# Reshaping a nanobody against 3-dehydroquinate dehydratase

The starting design was a nanobody that met its target, a bacterial 3-dehydroquinate dehydratase, with all three binding loops (CDRs). The structures and binding effects described here are computed estimates, untested by experiment.

Target sequence: MTDSTPPQIVGVIFSAADLKRAVRMRNPPDLFELRLDALVPDLDSVKREIQKLRAPLIITARHPREGGVNQLAPGRRRALLREFLPHAAYVDIELRSGRASAAILKAARAQNIRTIVSFHDFKGTPGAAKLTTIVRTAKSLGADLVKIATTTDTAAQLKTLLDFFEAHRGKMKLAAMGMGRFGRTARLWCARHGSVLNYAHPGTPRVDGQLSVAQWRRALK

Starting nanobody: QVQLVESGGGLVQAGGSLRLSCAASGFTFSRSVMGWYRQAPGKEREFVAAIIWSSGSTYYADSVKGRFTISRDNAKNTVYLQMNSLKPEDTAVYYCAVDKALFGLTDTRGPYWGQGTQVTVSS

Residues are numbered sequentially along each chain, without an antibody scheme. In CDR1, Arg31 hydrogen-bonded to the backbone of target Ile50 and Leu53. In CDR2, Ile52, Ser55 and Ser57 gathered around target Asp30. CDR3 laid Lys100, Ala101 and Leu102 against target Ala89, Tyr90 and Gln8, respectively. Its Asp99 and Asp107 formed salt bridges with target Arg114, and its Arg109 formed another with target Asp144.

## Trial 1: Leu102 to Asn

Changing Leu102 to Asn produced a far poorer predicted binder than the starting template. The leucine had rested against target Gln8, whereas the variant could not be placed reliably on the target. Asparagine is similar in size but polar, which suggests that this spot needed a nonpolar surface.

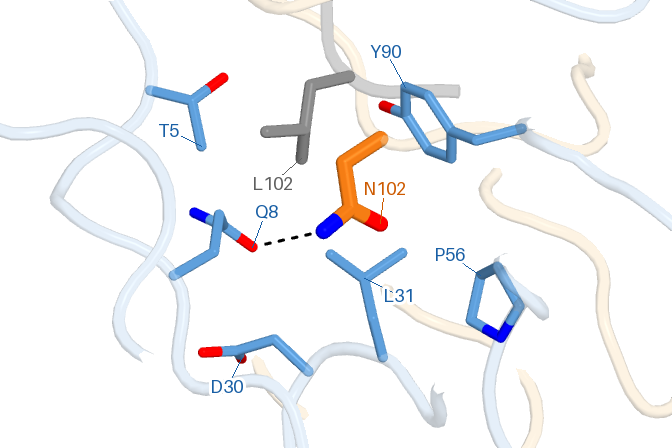
Leu102 to Asn near target Gln8 and Tyr90, with the old side chain gray, the new one orange and target residues blue. The close-ups each come from a single predicted structure, whose polar contacts are dashed; only those that persist from model to model count as bonds in the text.

## Trial 2: Lys100 to Met and Arg109 to Trp

With Lys100 to Met and Arg109 to Trp, the design ranked far lower than the template. Binder Lys100 had hydrogen-bonded to the backbone of target Gln111, and binder Arg109 had paired with target Asp144. Both replacements removed a positive charge, ruling out that salt bridge, but no dependable pose emerged to show which mattered more.

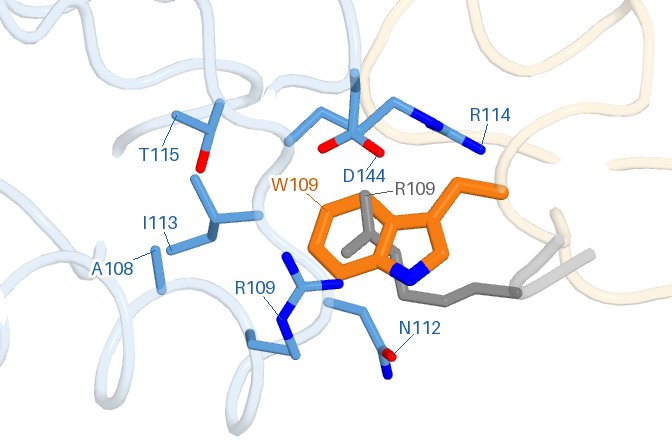
Binder Arg109 to Trp beside target Arg109, Arg114 and Asp144.

## Trial 3: Arg31 to His and Arg109 to Asn

Arg31 to His together with Arg109 to Asn was predicted to be severely damaging. Besides its hydrogen bonds, binder Arg31 had lain along target Ala55, Pro56 and Leu57. The shorter replacements probably could not reach the arginines' partners, although the new complex was too uncertain to confirm this.

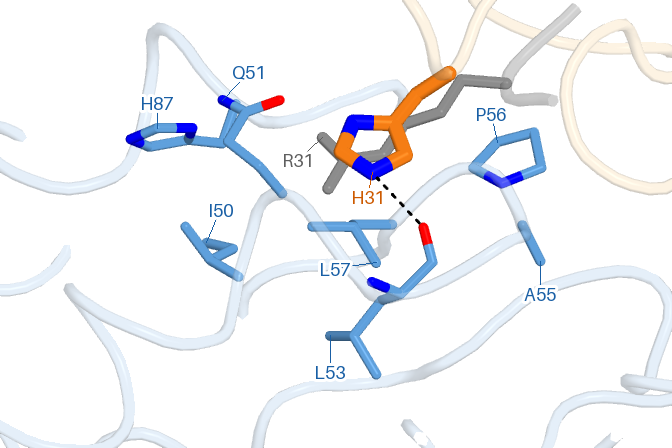
Arg31 to His among target Ile50, Leu53, Ala55, Pro56 and Leu57.

## Trial 4: Ser55 to Glu and Leu105 to Thr

The combination of Ser55 to Glu and Leu105 to Thr was computed to be unfavorable. Binder position 55 traded a hydrogen bond to target Asp30 for packing against target Pro28. Position 105 only grazed the target in either form, while binder Thr106 gained a hydrogen bond to target Asp3. Putting a negative charge in place of an aspartate's partner may have outweighed that gain.

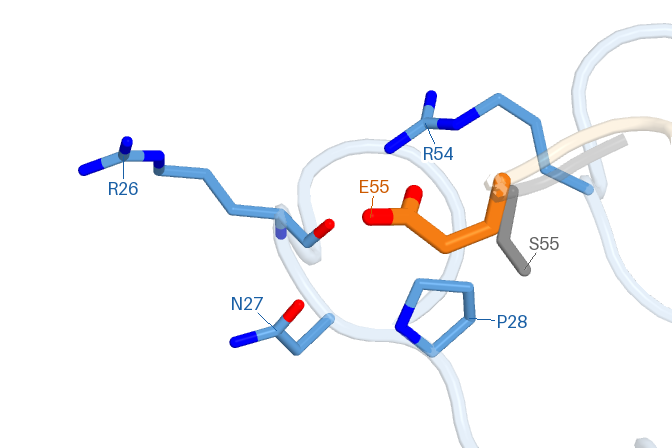
Ser55 to Glu near target Asn27 and Pro28, with the old binder laid onto the new pose.

## Trial 5: Arg31 to Ile and Arg109 to Tyr

A design carrying Arg31 to Ile and Arg109 to Tyr ranked far lower, leaving the original template in place. It had no convincing pose, but isoleucine's side chain cannot donate hydrogen bonds, and tyrosine offers target Asp144 no positive charge. Since neither arginine had been changed alone, their separate contributions remained unclear.

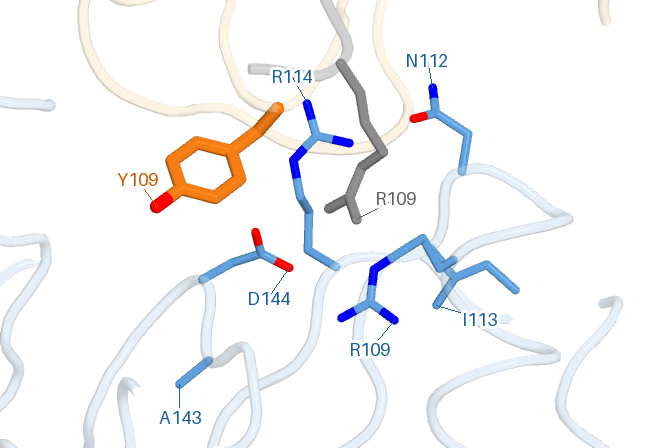
Binder Arg109 to Tyr near target Ile113, Arg114 and Asp144.

## Trial 6: Ser57 to Asn

Ser57 to Asn gave a better predicted binder, which became the template. The serine had hydrogen-bonded to target Asp30, while the asparagine bonded to the backbone of target Pro28. Binder Ile52 also gained packing against target Pro56, and the backbone of binder Ser54 gained a hydrogen bond to target Arg54. The longer amide side chain seems to have helped CDR2 settle against this surface.

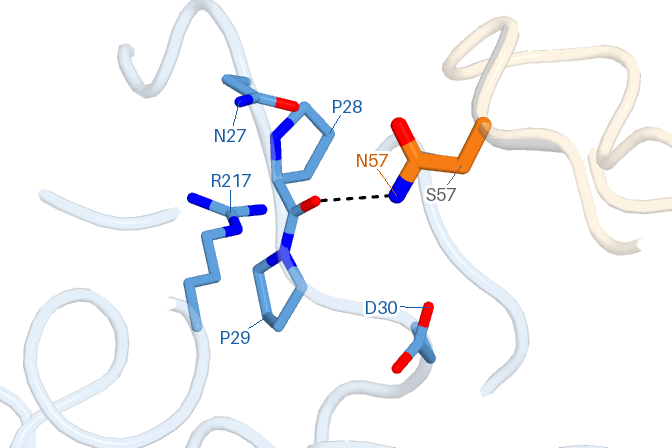
Ser57 to Asn near target Pro28 and Asp30, with the old binder superimposed on the new pose.

## Trial 7: Phe103 to His and Arg109 to Asp

Against the new template, Phe103 to His with Arg109 to Asp ranked lower. Phe103 had only brushed target Thr5, whereas histidine nestled among target Thr5, Gln8, Lys173 and Val196 and hydrogen-bonded to the backbone of Pro6. Binder Asp109, however, lost the arginine's salt bridge to target Asp144 and its hydrogen bond to the backbone of target Ile113. Those losses plausibly cost more than the new contacts returned.

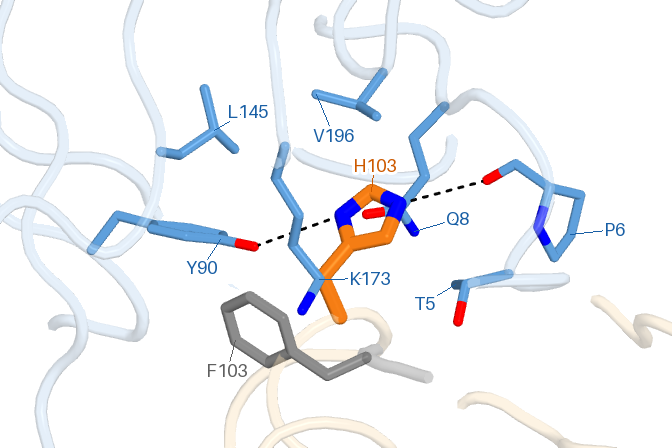
Phe103 to His with target Thr5, Pro6, Gln8, Lys173 and Val196.

## Trial 8: Ile52 to Tyr and Ser54 to Asp

Pairing Ile52 to Tyr with Ser54 to Asp was computed to be strongly unfavorable. Binder Ile52 had sat against target Asp30 and Pro56, and binder Ser54 had hydrogen-bonded with target Arg54. Although aspartate might seem a natural partner for that arginine, the variant found no reliable placement. Crowding by the tyrosine ring is one possible reason.

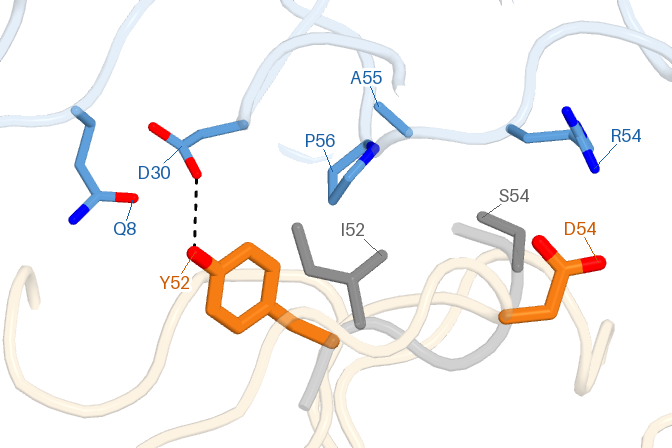
Ile52 to Tyr and Ser54 to Asp near target Asp30, Arg54 and Pro56.

## Trial 9: Ser30 to Arg and Ser54 to Val

Ser30 to Arg plus Ser54 to Val was predicted to be advantageous, and both joined Asn57 in the template. Where Ser30 had scarcely reached target Gln51, arginine hydrogen-bonded to the backbone of target Gln51 and Leu53. Val54 gave up the serine's hydrogen bonds but stayed against target Arg54. Elsewhere, binder Asp107 gained a salt bridge to target Lys173, and binder Tyr112 a hydrogen bond to target Asn112. Arginine's reach toward backbone carbonyls is a plausible explanation, though neither replacement was tested alone.

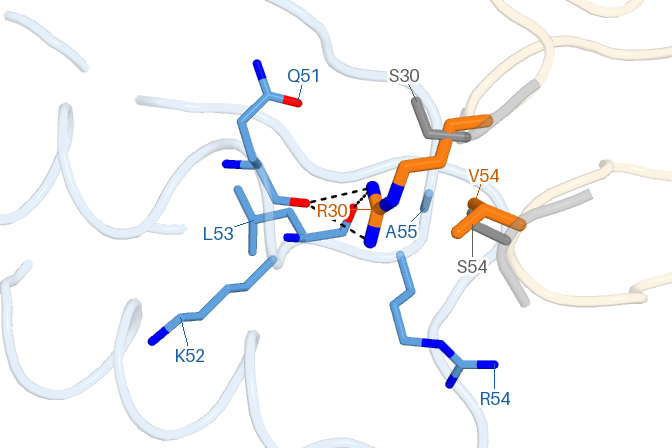
Ser30 to Arg and Ser54 to Val along target Gln51, Leu53 and Arg54.

## Trial 10: Ile52 to Thr and Leu102 to Phe

Ile52 to Thr and Leu102 to Phe made a far poorer predicted binder. The smaller, polar threonine lost isoleucine's hold on target Asp30 and Pro56. Phenylalanine kept only target Pro6 from leucine's contacts with Thr5, Pro6 and Gln8. Binder Phe103 gained some packing, but binder Thr106 and Asp107 lost their links to target Asp3 and Lys173. Both replaced positions may have depended on a close fit.

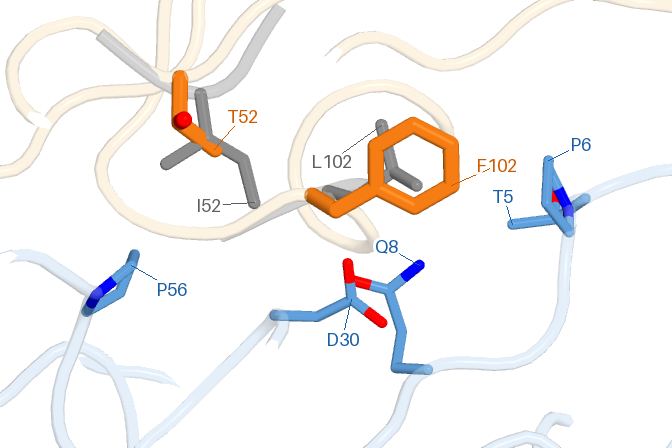
Ile52 to Thr and Leu102 to Phe with target Pro6, Gln8, Asp30 and Pro56.

## Trial 11: Val54 to Leu and Tyr112 to Asp

After Val54 to Leu and Tyr112 to Asp, the design ranked lower than the template. Leucine leaned on target Arg54 as valine had, finding no additional partner. Aspartate, probably too short to stand in for tyrosine, lost the hydrogen bond to target Asn112. Binder Leu102 also slipped off target Pro6, so the cost could have arisen in several places.

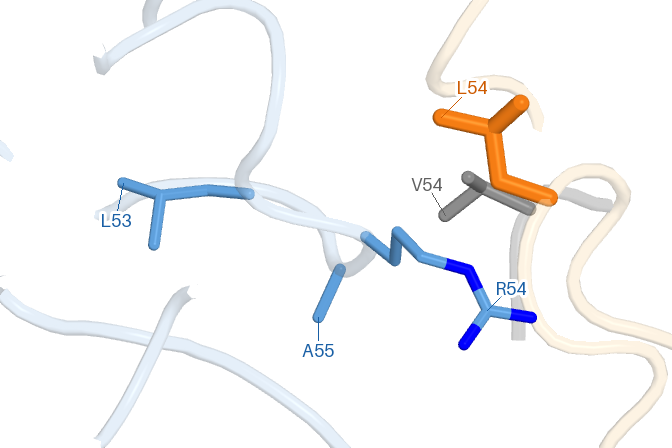
Val54 to Leu beside target Leu53, Arg54 and Ala55.

## Trial 12: Leu105 to Ala and Gly110 to Gln

Leu105 to Ala with Gly110 to Gln was computed to be favorable, and both were carried into the template. The old residues had only skimmed the target and the new ones made no lasting contact, so their own contacts did not explain the result. Nearby, binder Phe103 gained packing against target Tyr90 and Arg114, and its backbone hydrogen-bonded to target Lys173. Binder Thr106 and Tyr112 lost their hydrogen bonds. The replacements may have acted indirectly by reshaping CDR3.

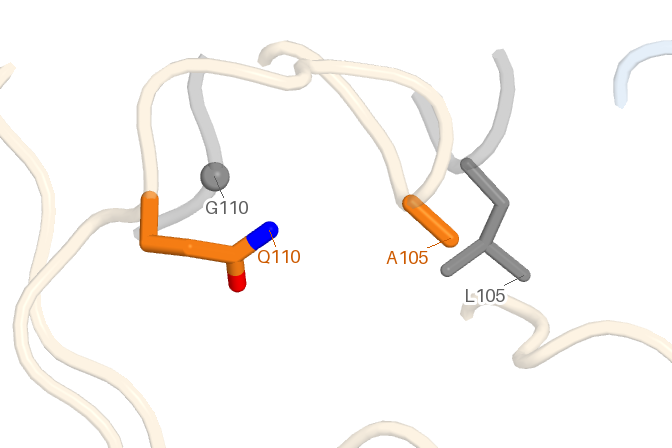
Leu105 to Ala and Gly110 to Gln, with no target residue close enough to draw.

## Trial 13: Arg30 to Leu and Lys100 to Leu

Changing Arg30 to Leu and Lys100 to Leu was predicted to be highly damaging. Binder Leu30 touched target Gln51 but could not supply arginine's hydrogen bonds. Binder Leu100 stayed against target Ala89 and Ile113 while losing Asn112. Binder Phe103 also lost its packing against target Tyr90 and its hydrogen bond to Lys173. Nonpolar contact alone apparently could not replace the long, charged side chains.

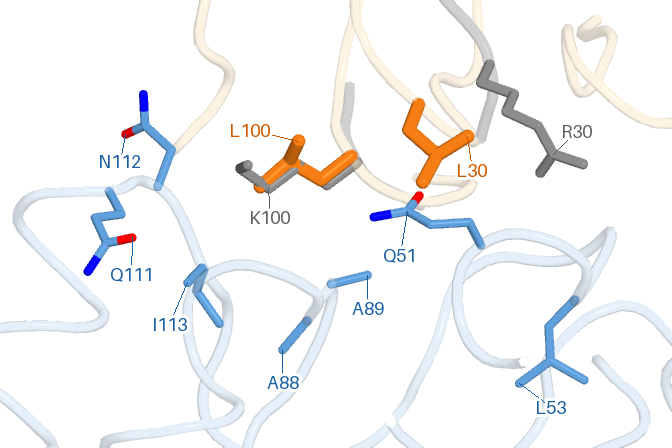
Arg30 to Leu and Lys100 to Leu with target Gln51, Leu53, Ala89 and Asn112.

## Trial 14: Leu102 to Met

The single replacement Leu102 to Met ranked lower and was not kept. Methionine retained contact with target Thr5 and Gln8 but lost Pro6. Binder Phe103 came away from target Tyr90 and Arg114, and binder Asp107 ended up near the similarly charged target Asp3. Leucine's branched shape may have supported the loop better than flexible methionine did.

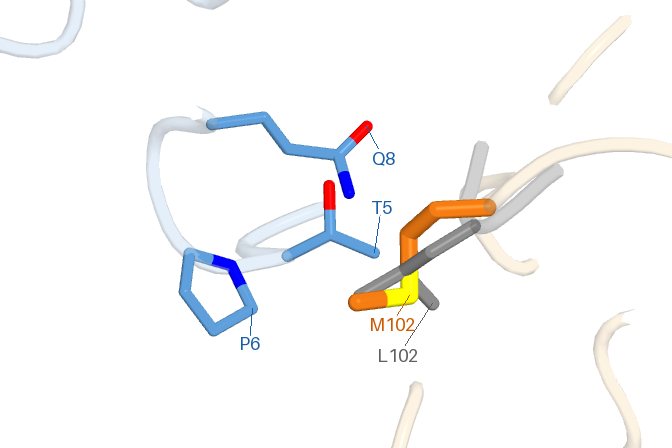
Leu102 to Met against target Thr5, Pro6 and Gln8.

## The resulting design

The template from trial 12 was the best overall and ranked far higher than the start. It carried Ser30 to Arg, Ser54 to Val, Ser57 to Asn, Leu105 to Ala and Gly110 to Gln, and its interface was modeled with confidence.

Final nanobody: QVQLVESGGGLVQAGGSLRLSCAASGFTFRRSVMGWYRQAPGKEREFVAAIIWVSGNTYYADSVKGRFTISRDNAKNTVYLQMNSLKPEDTAVYYCAVDKALFGATDTRQPYWGQGTQVTVSS

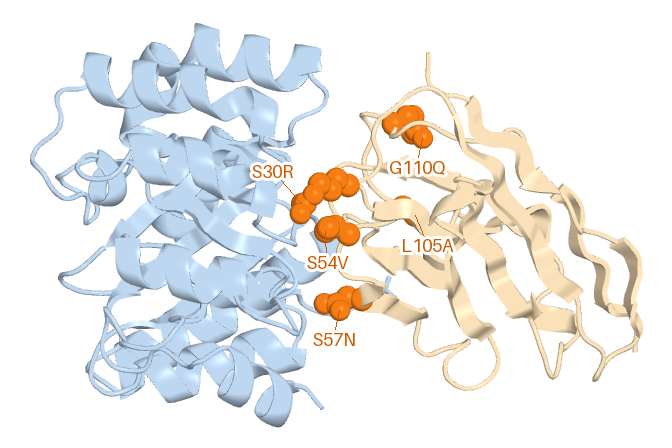
The whole final complex, with the target pale blue, the binder pale orange and the changed side chains as orange spheres.

## What this target wants from a binder

The predictions favored arginines at binder positions 30 and 31, donating hydrogen bonds to the target backbone between Ile50 and Leu53. In CDR2, they favored Ile52 against target Pro56, a compact Val54 against target Arg54, and Asn57 reaching the backbone of target Pro28. Of the adopted replacements, only Asn57 was tested alone.

In CDR3, the preferred design paired Asp99 and Asp107 with target Arg114, and binder Arg109 with target Asp144. Packing came from the long Lys100, the branched Leu102 and the aromatic Phe103, perhaps helped by Ala105 and Gln110 outside the contact surface.

The clearest change to avoid was replacing Leu102, where both asparagine and methionine lowered predicted binding on their own. Every design that gave up binder Arg30, Arg31, Ile52, Lys100 or Arg109 also ranked lower, as did those adding an acidic residue to CDR2, although that evidence came entirely from paired replacements.